A binder for the Myxococcus YdhG-like domain-containing protein faces a chemically mixed site. Strands bearing small aliphatic and aromatic side chains lie beside loops rich in lysine, so any partner must reconcile burying nonpolar surface with the cost of taking water away from charges and backbone groups. The starting point is a helical minibinder of 93 residues. All structures and binding effects described here are computed predictions, not experimental findings.

Target sequence: MRAADFAHGPGYAASTSPLEMSWCWREATRVSNRSEEVERFMQELEHARKDEVESLRTAILAAHPGIAERIKWNAPSFCFKDDDRVTFKLKPKDCVQLIFHRGAKVKATQGFSFDDTSGLLQWAAPDRAIVTLRDLAEVKAKKKALCQVVVQWMEATSQ

Starting binder: MIVEEVREILQSGSPKNFIRVLEYALEALKEYKRSPDSDISEAISIIFQFFLENVPDEEDKEIMEKLYQGFLFDLDESIKKLEELLKKYKEKQ

Predicted complex (target, then binder):
């Protein structure tokens, strides 16, 4: 699709009617936070749970407008305020894992706490946790709660 | 508990005894590989933070920071790289 088809011109904010803004915004939202780097990675990915990874990727990107993506640690990584916070762990080939962490630089853990009301986090350190989802049925059942805790984590760790 | 043992050893150790610190880190990673456990991973975190706070060599600090960031993603690679760093320190003595 050509860039001109997205209605990105200078009139976007000032001259577009409420209905036209809704249509343009919906179209932009469907594609706007996807990275070509991550798309290429996903196209080449060989993983038994690739469909589950893509399903979670789509849901997480849609969960908050401030979420961006890139490749880190040989996996799709979700960033908030320009730092990695939730990253796929793809080494196990028969499940889907997400690592919740505080980014590329090591931070002091003294005084850090996070109240996980979802029950999904398995703590690996005071400020690092793992979520494991085994198949598509589990992804579908837990996707909403996972997206909520992703946003909560990103907001709590980016203050 | 293993976390308390690590804390006691690090508090009693000299900042210059990085070989012992690296040996504890390696043993903790290997134990985590055998039996993933939150106490062991917490001990790993404590050991890595001690090293990062005390090592003077910026190149080695960068290596350890990358190992700490990466051990949950690829444990076997982290063990291998840590073995290489430990060998470097032993060769300096």
């Amino acid at each position: 699709m050509r860039a001109a088809d997205f209605a990105h011109g200078p009139g976007y904010a000032a001259s577009t009617s409420p209905l036209e803004m809704s249509w343009c915004w919906r179209e932009a939202t469907r594609v706007s936070n996807r990275s070509e780097e991550v798309e290429r990675f996903m196209q080449e990915l060989e993983h038994a749970r690739k469909d589950e990874v893509e399903s979670l990727r789509t849901a997480i990107l849609a969960a908050h407008p401030g979420i961006a993506e890139r490749i880190k640690w040989n996996a799709p990584s979700f960033c908030f305020k320009d730092d990695d916070r939730v990253t796929f762990k793809l080494k196990p080939k028969d499940c889907v894992q997400l690592i919740f962490h505080r980014g590329a630089k090591v931070k002091a853990t003294q005084g850090f706490s996070f109240d996980d009301t979802s029950g999904l986090l398995q703590w690996a350190a005071p400020d690092r946790a793992i979520v494991t989802l085994r198949d598509l049925a589990e992804v579908k059942a837990k996707k909403k709660a996972l997206c909520q805790v992703v946003v909560q984590w990103m907001e709590a760790t980016s203050q | 508990m293993i976390v308390e043992e690590v804390r006691e050893i690090l508090q009693s150790g000299s900042p210059k005894n990085f070989i012992r610190v690296l040996e504890y880190a390696l043993e903790a990673l290997k134990e985590y590989k055998r039996s993933p456990d939150s106490d062991i991973s917490e001990a790993i975190s404590i050991i890595f933070q001690f090293f990062l706070e005390n090592v003077p060599d910026e190149e080695d600090k960068e290596i350890m920071e990358k190992l700490y960031q990466g051990f949950l993603f690829d444990l076997d690679e982290s063990i291998k790289k840590l073995e290489e760093l430990l060998k470097k320190y032993k060769e300096k003595q």

Each variant is built on the template, the best design so far, and changes always refer to the binder.

## Variant 1: F73Q

F73Q replaces a helix 4 phenylalanine that rests against target W73, T87, K89 and I99. The change is likely a large setback. No reliable bound arrangement emerges, but a flexible, polar amide is presumably a poor substitute for a ring among these side chains. The starting design remains the template.

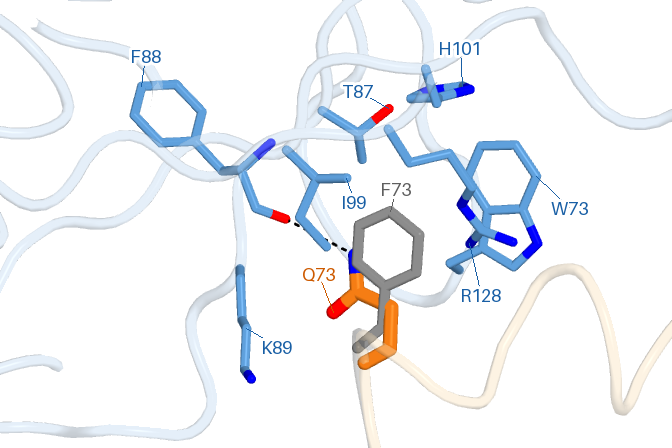
F73Q is shown near target W73, T87, K89 and I99, with the old side chain gray, the new one orange and target residues blue. Here and below, any dashes link polar atoms that lie close in one sampled model; the description keeps to bonds found in a majority of the models.

## Variant 2: G70W/F73Q

The same glutamine now accompanies a tryptophan at binder G70, which only grazes target W73. Predicted affinity falls sharply, and the complex is again uncertain. A ring added nearby does not rescue F73Q, although the effect of G70W alone is unknown. Neither change is kept.

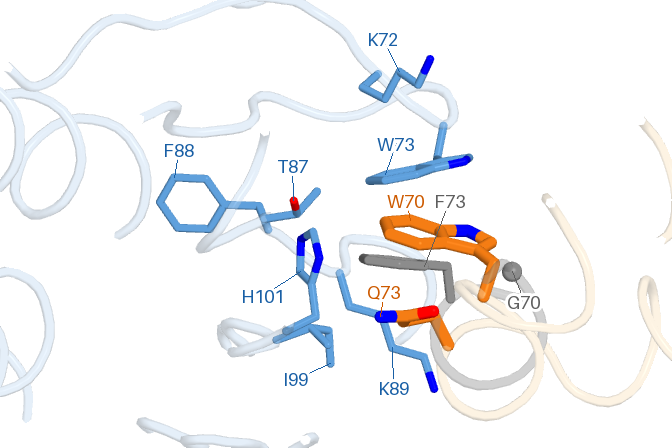
G70W/F73Q is shown with target K72, W73, T87, K89 and I99.

## Variant 3: L52H/E65I

Binder L52, on helix 3, and E65, on helix 4, both touch target V106, and E65 also hydrogen bonds to its backbone. Against the template, L52H/E65I likely loses on binding and is set aside. Its new contacts cannot be assigned. Either change could be responsible, since histidine makes a nonpolar contact more polar and an isoleucine side chain cannot hydrogen bond.

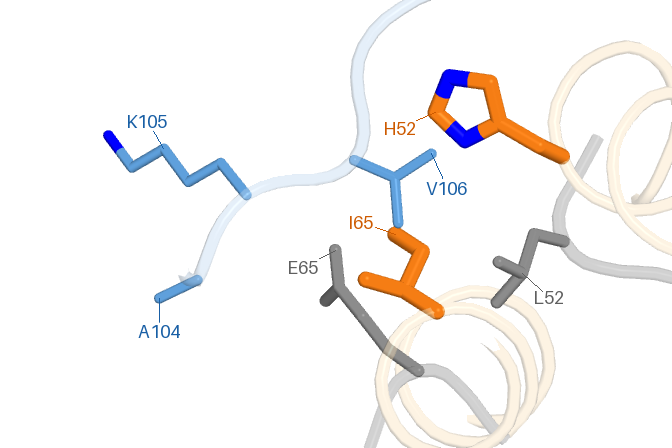
L52H/E65I appears beside target A104, K105 and V106.

## Variant 4: F71M/F73W

This variant changes binder F71, which only brushes target R128, and enlarges the ring at F73 that meets target W73, T87, K89 and I99. F71M/F73W is likely an improvement, and it becomes the template.

Binder W73 keeps those partners, reaches target H101 and hydrogen bonds to the backbone of target F88. M71 stays marginal, while binder S41 loses its packing against target A124. The indole, with its broader face and an NH donor, is the plausible source of the gain, though the two changes are not tested separately.

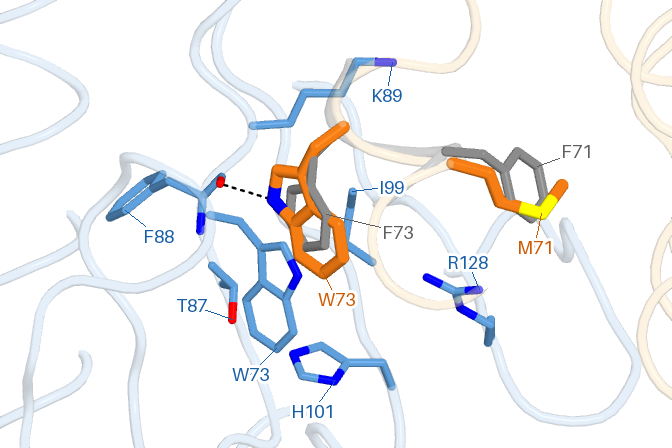
F71M/F73W is shown with target W73, F88, I99, H101 and R128.

## Variant 5: G70S/D74Y

Binder G70 lies at the edge of target W73, and D74, in the loop after helix 4, forms a salt bridge with target K91. With G70S/D74Y, computed affinity drops steeply, so the template stands. No dependable complex is obtained. Tyrosine removes the charge that pairs with the lysine, and serine may crowd a space that suits glycine.

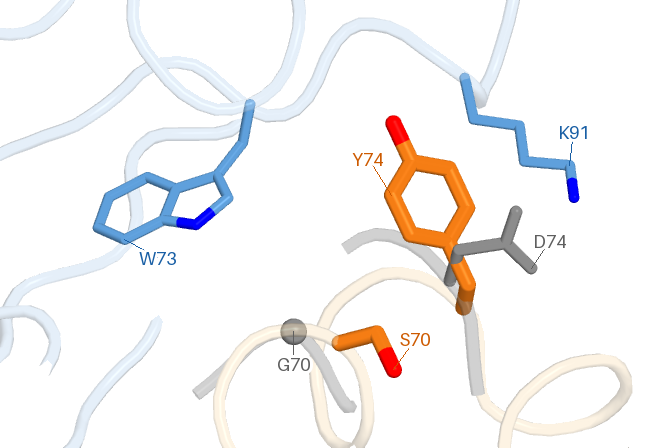
G70S/D74Y is drawn alongside target W73 and K91.

## Variant 6: Y68R/W73F

Binder Y68 lies against target V106 and hydrogen bonds through its backbone to target R128. Here it becomes arginine, while binder W73, the partner of target F88 and H101 among others, reverts to phenylalanine. Against the template, Y68R/W73F likely loses heavily on binding and is discarded.

The binder cannot be placed with confidence. Because the starting design accommodates F73, suspicion falls more on the arginine, which brings positive charge to an already basic region, but the reversion may contribute.

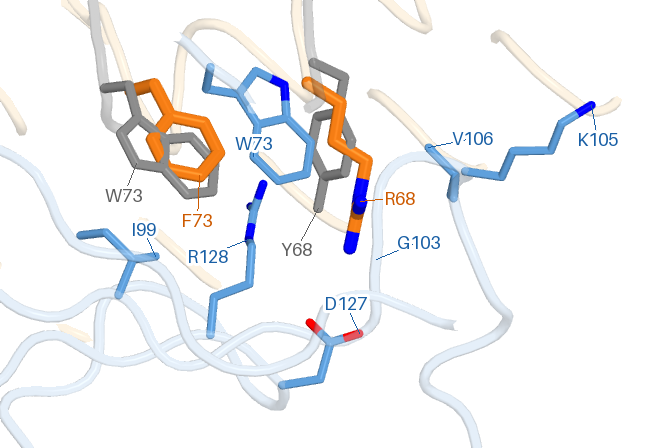
Y68R/W73F is shown among target W73, I99, K105, V106 and R128.

## Variant 7: E42F

Binder E42, on helix 3, touches target P126. E42F is likely a large improvement and is carried forward.

The phenylalanine spreads across target W123, A124, A125 and P126, and binder S41 regains its packing against A124. This stretch offers aromatic and aliphatic surface but no positive side chain for a glutamate. The ring probably helps both by burying that surface and by avoiding the cost of desolvating an unpaired charge.

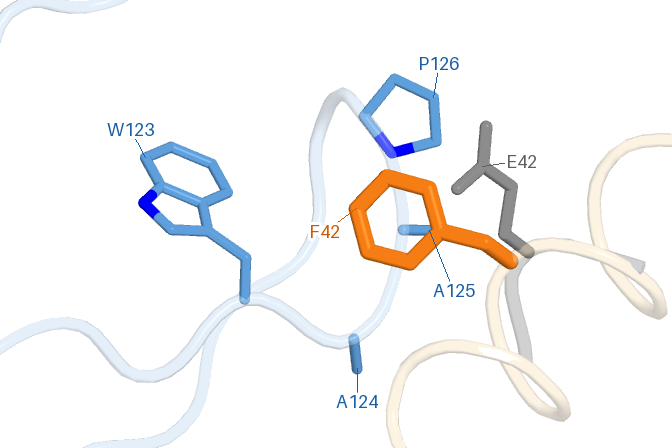
E42F is shown with target W123, A124, A125 and P126, the old binder being superimposed on the new pose.

## Variant 8: Y68W

In the new template, binder Y68 sits against target V106 and R128. Y68W sends predicted affinity well down and is not retained.

The tryptophan keeps both partners and adds target A125, but binder E65 loses its contact with target K105 and its hydrogen bond to the V106 backbone. The larger ring appears to gain local surface at the expense of a neighbour's hold on the loop.

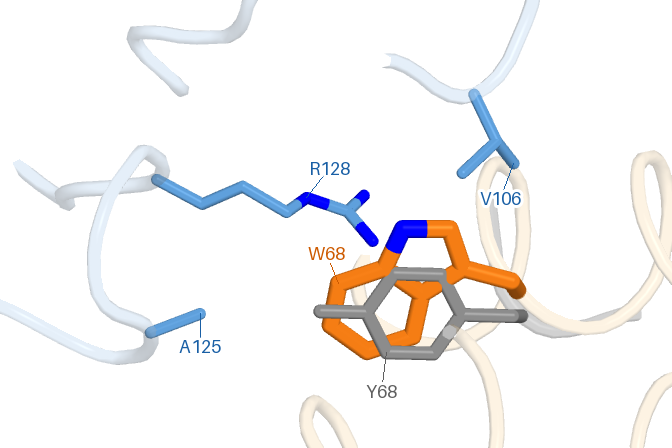
Y68W appears with target V106, A125 and R128.

## Variant 9: Q49R/L72W

Binder Q49, on helix 3, hydrogen bonds to the backbone of target K107. L72, on helix 4, contacts target I99, A124 and R128, and its backbone bonds to target K89. Against the template, Q49R/L72W likely wins on binding, and both changes are adopted.

R49 preserves the K107 bond, touches target V106 and forms a salt bridge with target D127. W72 gives up I99 but retains its other partners. Binder Y68 and Q69 lose their backbone bonds to target R128, and Y68 no longer lies against it. The new charge pair may outweigh these losses, although its share cannot be separated from that of the tryptophan.

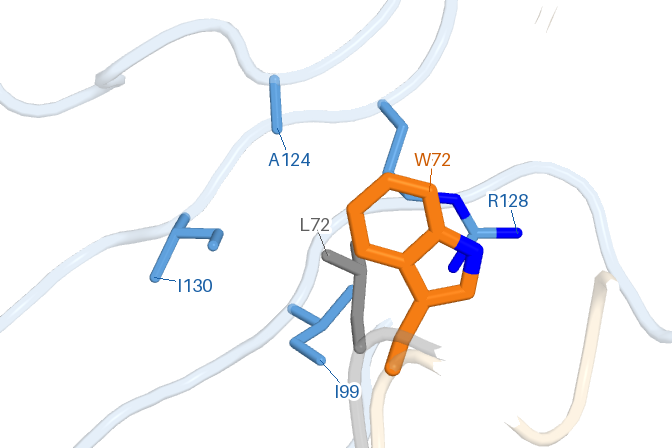
L72W is shown with target I99, A124, R128 and I130.

## Variant 10: F48L/Q69D

Binder F48, on helix 3, has no persistent target contact. Q69, on helix 4, hydrogen bonds to target R128 and the backbone of G103 and A104, and touches A104 and V106. F48L/Q69D is likely a major setback and is dropped.

No trustworthy pose results. Aspartate is shorter than glutamine and lacks its amide donor, so it probably cannot reproduce this network, though F48L may add to the loss.

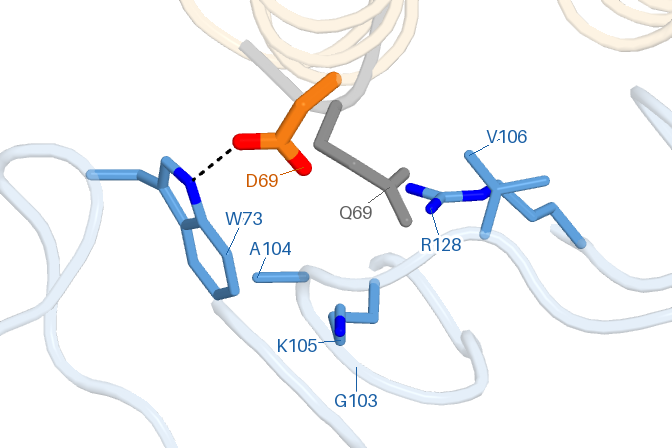
Q69D is drawn near target G103, A104, V106 and R128.

## Variant 11: E84N

Binder E84 lies on helix 5 and makes no lasting contact with the target. Predicted affinity for E84N is essentially flat. The asparagine is equally uninvolved, as expected of a position outside the interface, and the template keeps E84.

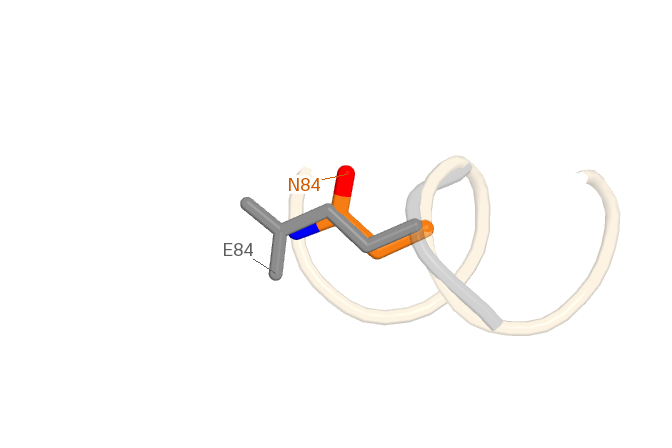
E84N is shown with no target residue close enough to draw.

## Variant 12: E65Q/Q69D

Binder E65 contacts target K105 and V106, forming a salt bridge with the former and a hydrogen bond to the backbone of the latter. Binder Q69 bonds to the same loop and to target R128. Against the template, E65Q/Q69D likely loses on binding by a wide margin and is rejected.

Q65 only skims K105. D69 touches target A104 and gains a salt bridge with R128, but the bonds to the loop backbone disappear. New contacts from binder S45 to target A125 and from binder R49 to target T109 do not compensate. The original polar network seems to be worth more than the new charge pair.

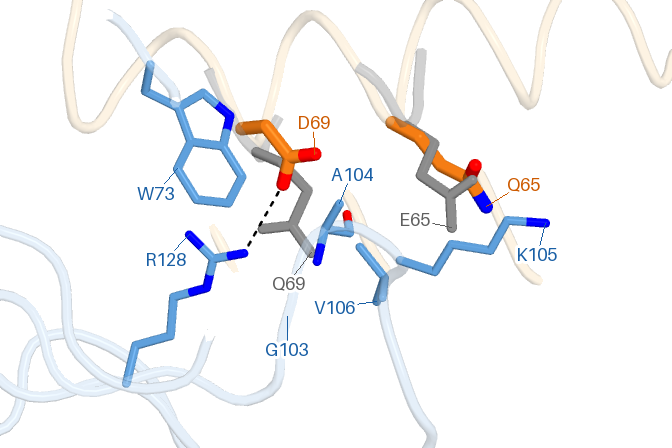
E65Q/Q69D is shown with target G103, A104, K105, V106 and R128.

## Variant 13: R49F/D74S

Binder R49 engages target V106, K107 and D127, while binder D74 pairs with target K91. R49F/D74S is likely a severe setback, leaving the template unchanged. The binding geometry is unresolved, but neither replacement can form a salt bridge, and losing either charge pair could account for the decline.

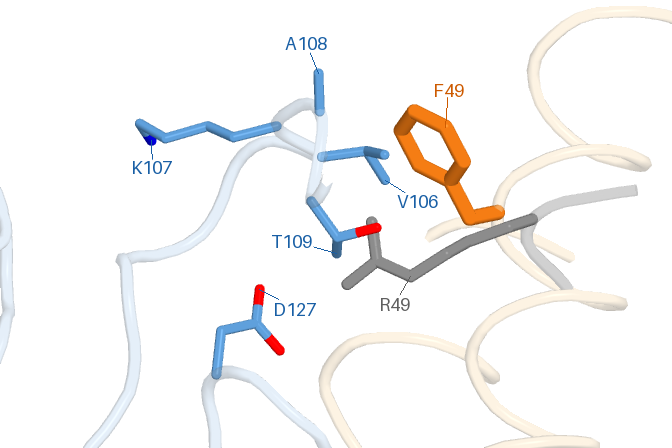
R49F appears beside target V106, K107, T109 and D127.

## Variant 14: S38I/R49Q

Binder S38, on helix 3, lightly touches target W123 and A124. It becomes isoleucine, while R49, the partner of target D127, returns to glutamine. Modelled affinity is markedly lower, and neither change is kept.

There is no convincing complex to inspect. Glutamine forfeits the salt bridge, yet earlier templates dock with Q49, so crowding by the branched isoleucine may also matter.

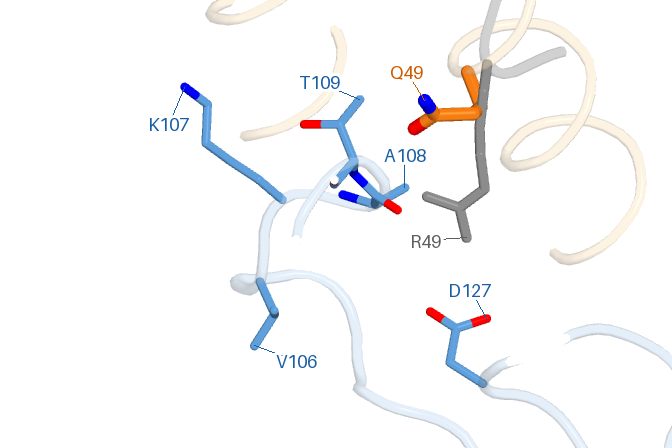
R49Q is drawn with target V106, K107, T109 and D127.

## Variant 15: Y68H

Y68H places a smaller, more polar ring where the binder's tyrosine meets target V106. Against the template, it likely loses substantially on binding, so the tyrosine stays.

Histidine still touches V106, but binder Q69 no longer does, and binder F42 loses its contact with target W123 and a backbone-to-backbone hydrogen bond with target A124. Together with the tryptophan and arginine variants, this suggests that tyrosine has the size and polarity to seat both helices against the target.

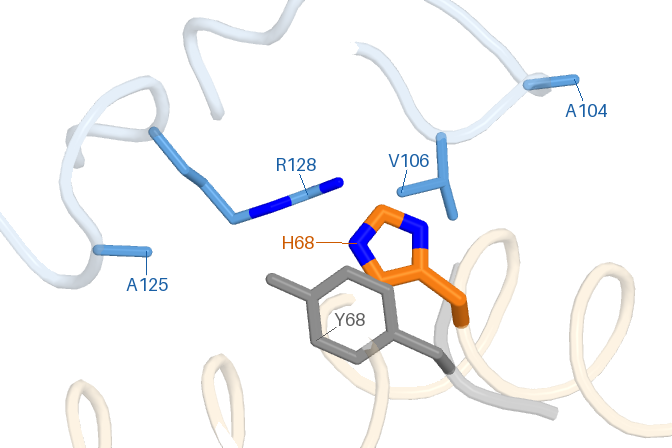
Y68H is shown near target A104, V106, A125 and R128.

## Variant 16: L52V/W72Y

Binder L52 touches target V106, while W72 rests on target A124 and R128 and bonds through its backbone to target K89. L52V/W72Y is likely a setback and is not adopted.

V52 still reaches V106. Y72 adds target I99 and I130, and binder Y68 regains target R128, but the K89 bond is gone. Binder Q69 also loses its bond to target A104 and its contact with V106, and binder W73 parts from target H101. The extra packing apparently fails to repay these losses, which could stem from either change.

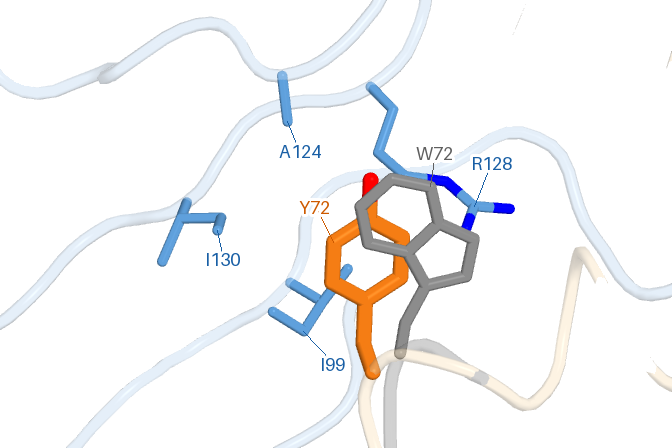
W72Y appears with target I99, A124, R128 and I130.

## Variant 17: F48L

F48L is now made alone, at a binder position with no sustained target contact. Predicted affinity goes down, and F48 is retained. Leucine makes no regular contact either, so the interface does not explain the result, though the ring might support the binder's own fold. The loss is milder than with F48L/Q69D, implying that Q69D carries a penalty of its own.

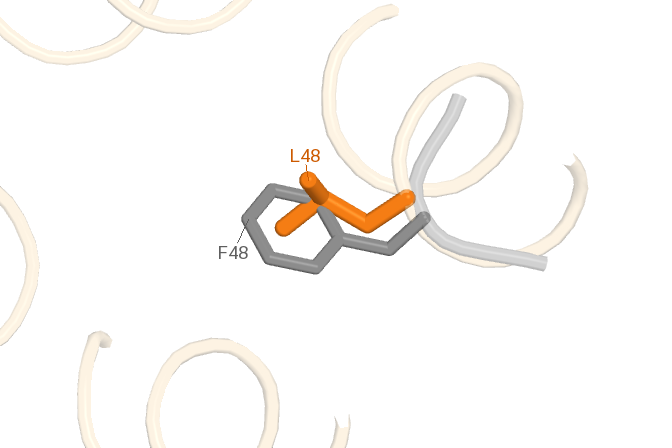
F48L is shown with no target residue within drawing range.

## The resulting design

The best design is E42F/Q49R/F71M/L72W/F73W. It is predicted to bind far better than the starting binder, and its interface is modelled with confidence.

Final binder: MIVEEVREILQSGSPKNFIRVLEYALEALKEYKRSPDSDISFAISIIFRFFLENVPDEEDKEIMEKLYQGMWWDLDESIKKLEELLKKYKEKQ

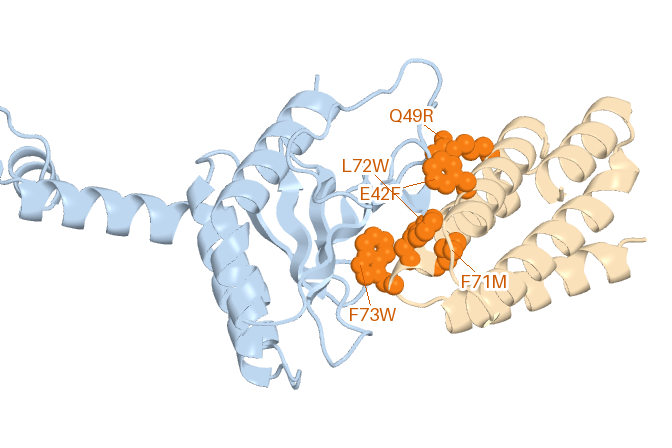
The whole final complex is shown with the target pale blue, the binder pale orange and side chains that differ from the start as orange spheres.

The predictions favor aromatic side chains at two patches of the target. Binder F42 covers target W123 to P126 and gives the clearest individual gain. Binder W73 lies among target W73, T87, K89, I99 and H101 while bonding to the F88 backbone. Beside it, binder W72 suits target A124 and R128, although its separate benefit, like that of the peripheral M71, is unproven.

Around these rings, the favored binder pairs R49 with target D127, D74 with target K91 and E65 with target K105. It also satisfies target backbone groups, using S41 at A124 and the long polar side chains of R49, E65 and Q69 along the loop from G103 to K107. Binder L52 and Y68 supply nonpolar contact with V106 in that loop.

The predictions argue against glutamine at binder position 73, aspartate at 69, leucine at 48, and either tryptophan or histidine in place of Y68. Variants that remove the salt bridges also fare poorly, although always alongside another change. Added bulk is favored where it covers nonpolar target surface and leaves the hydrogen bonds to the loop intact.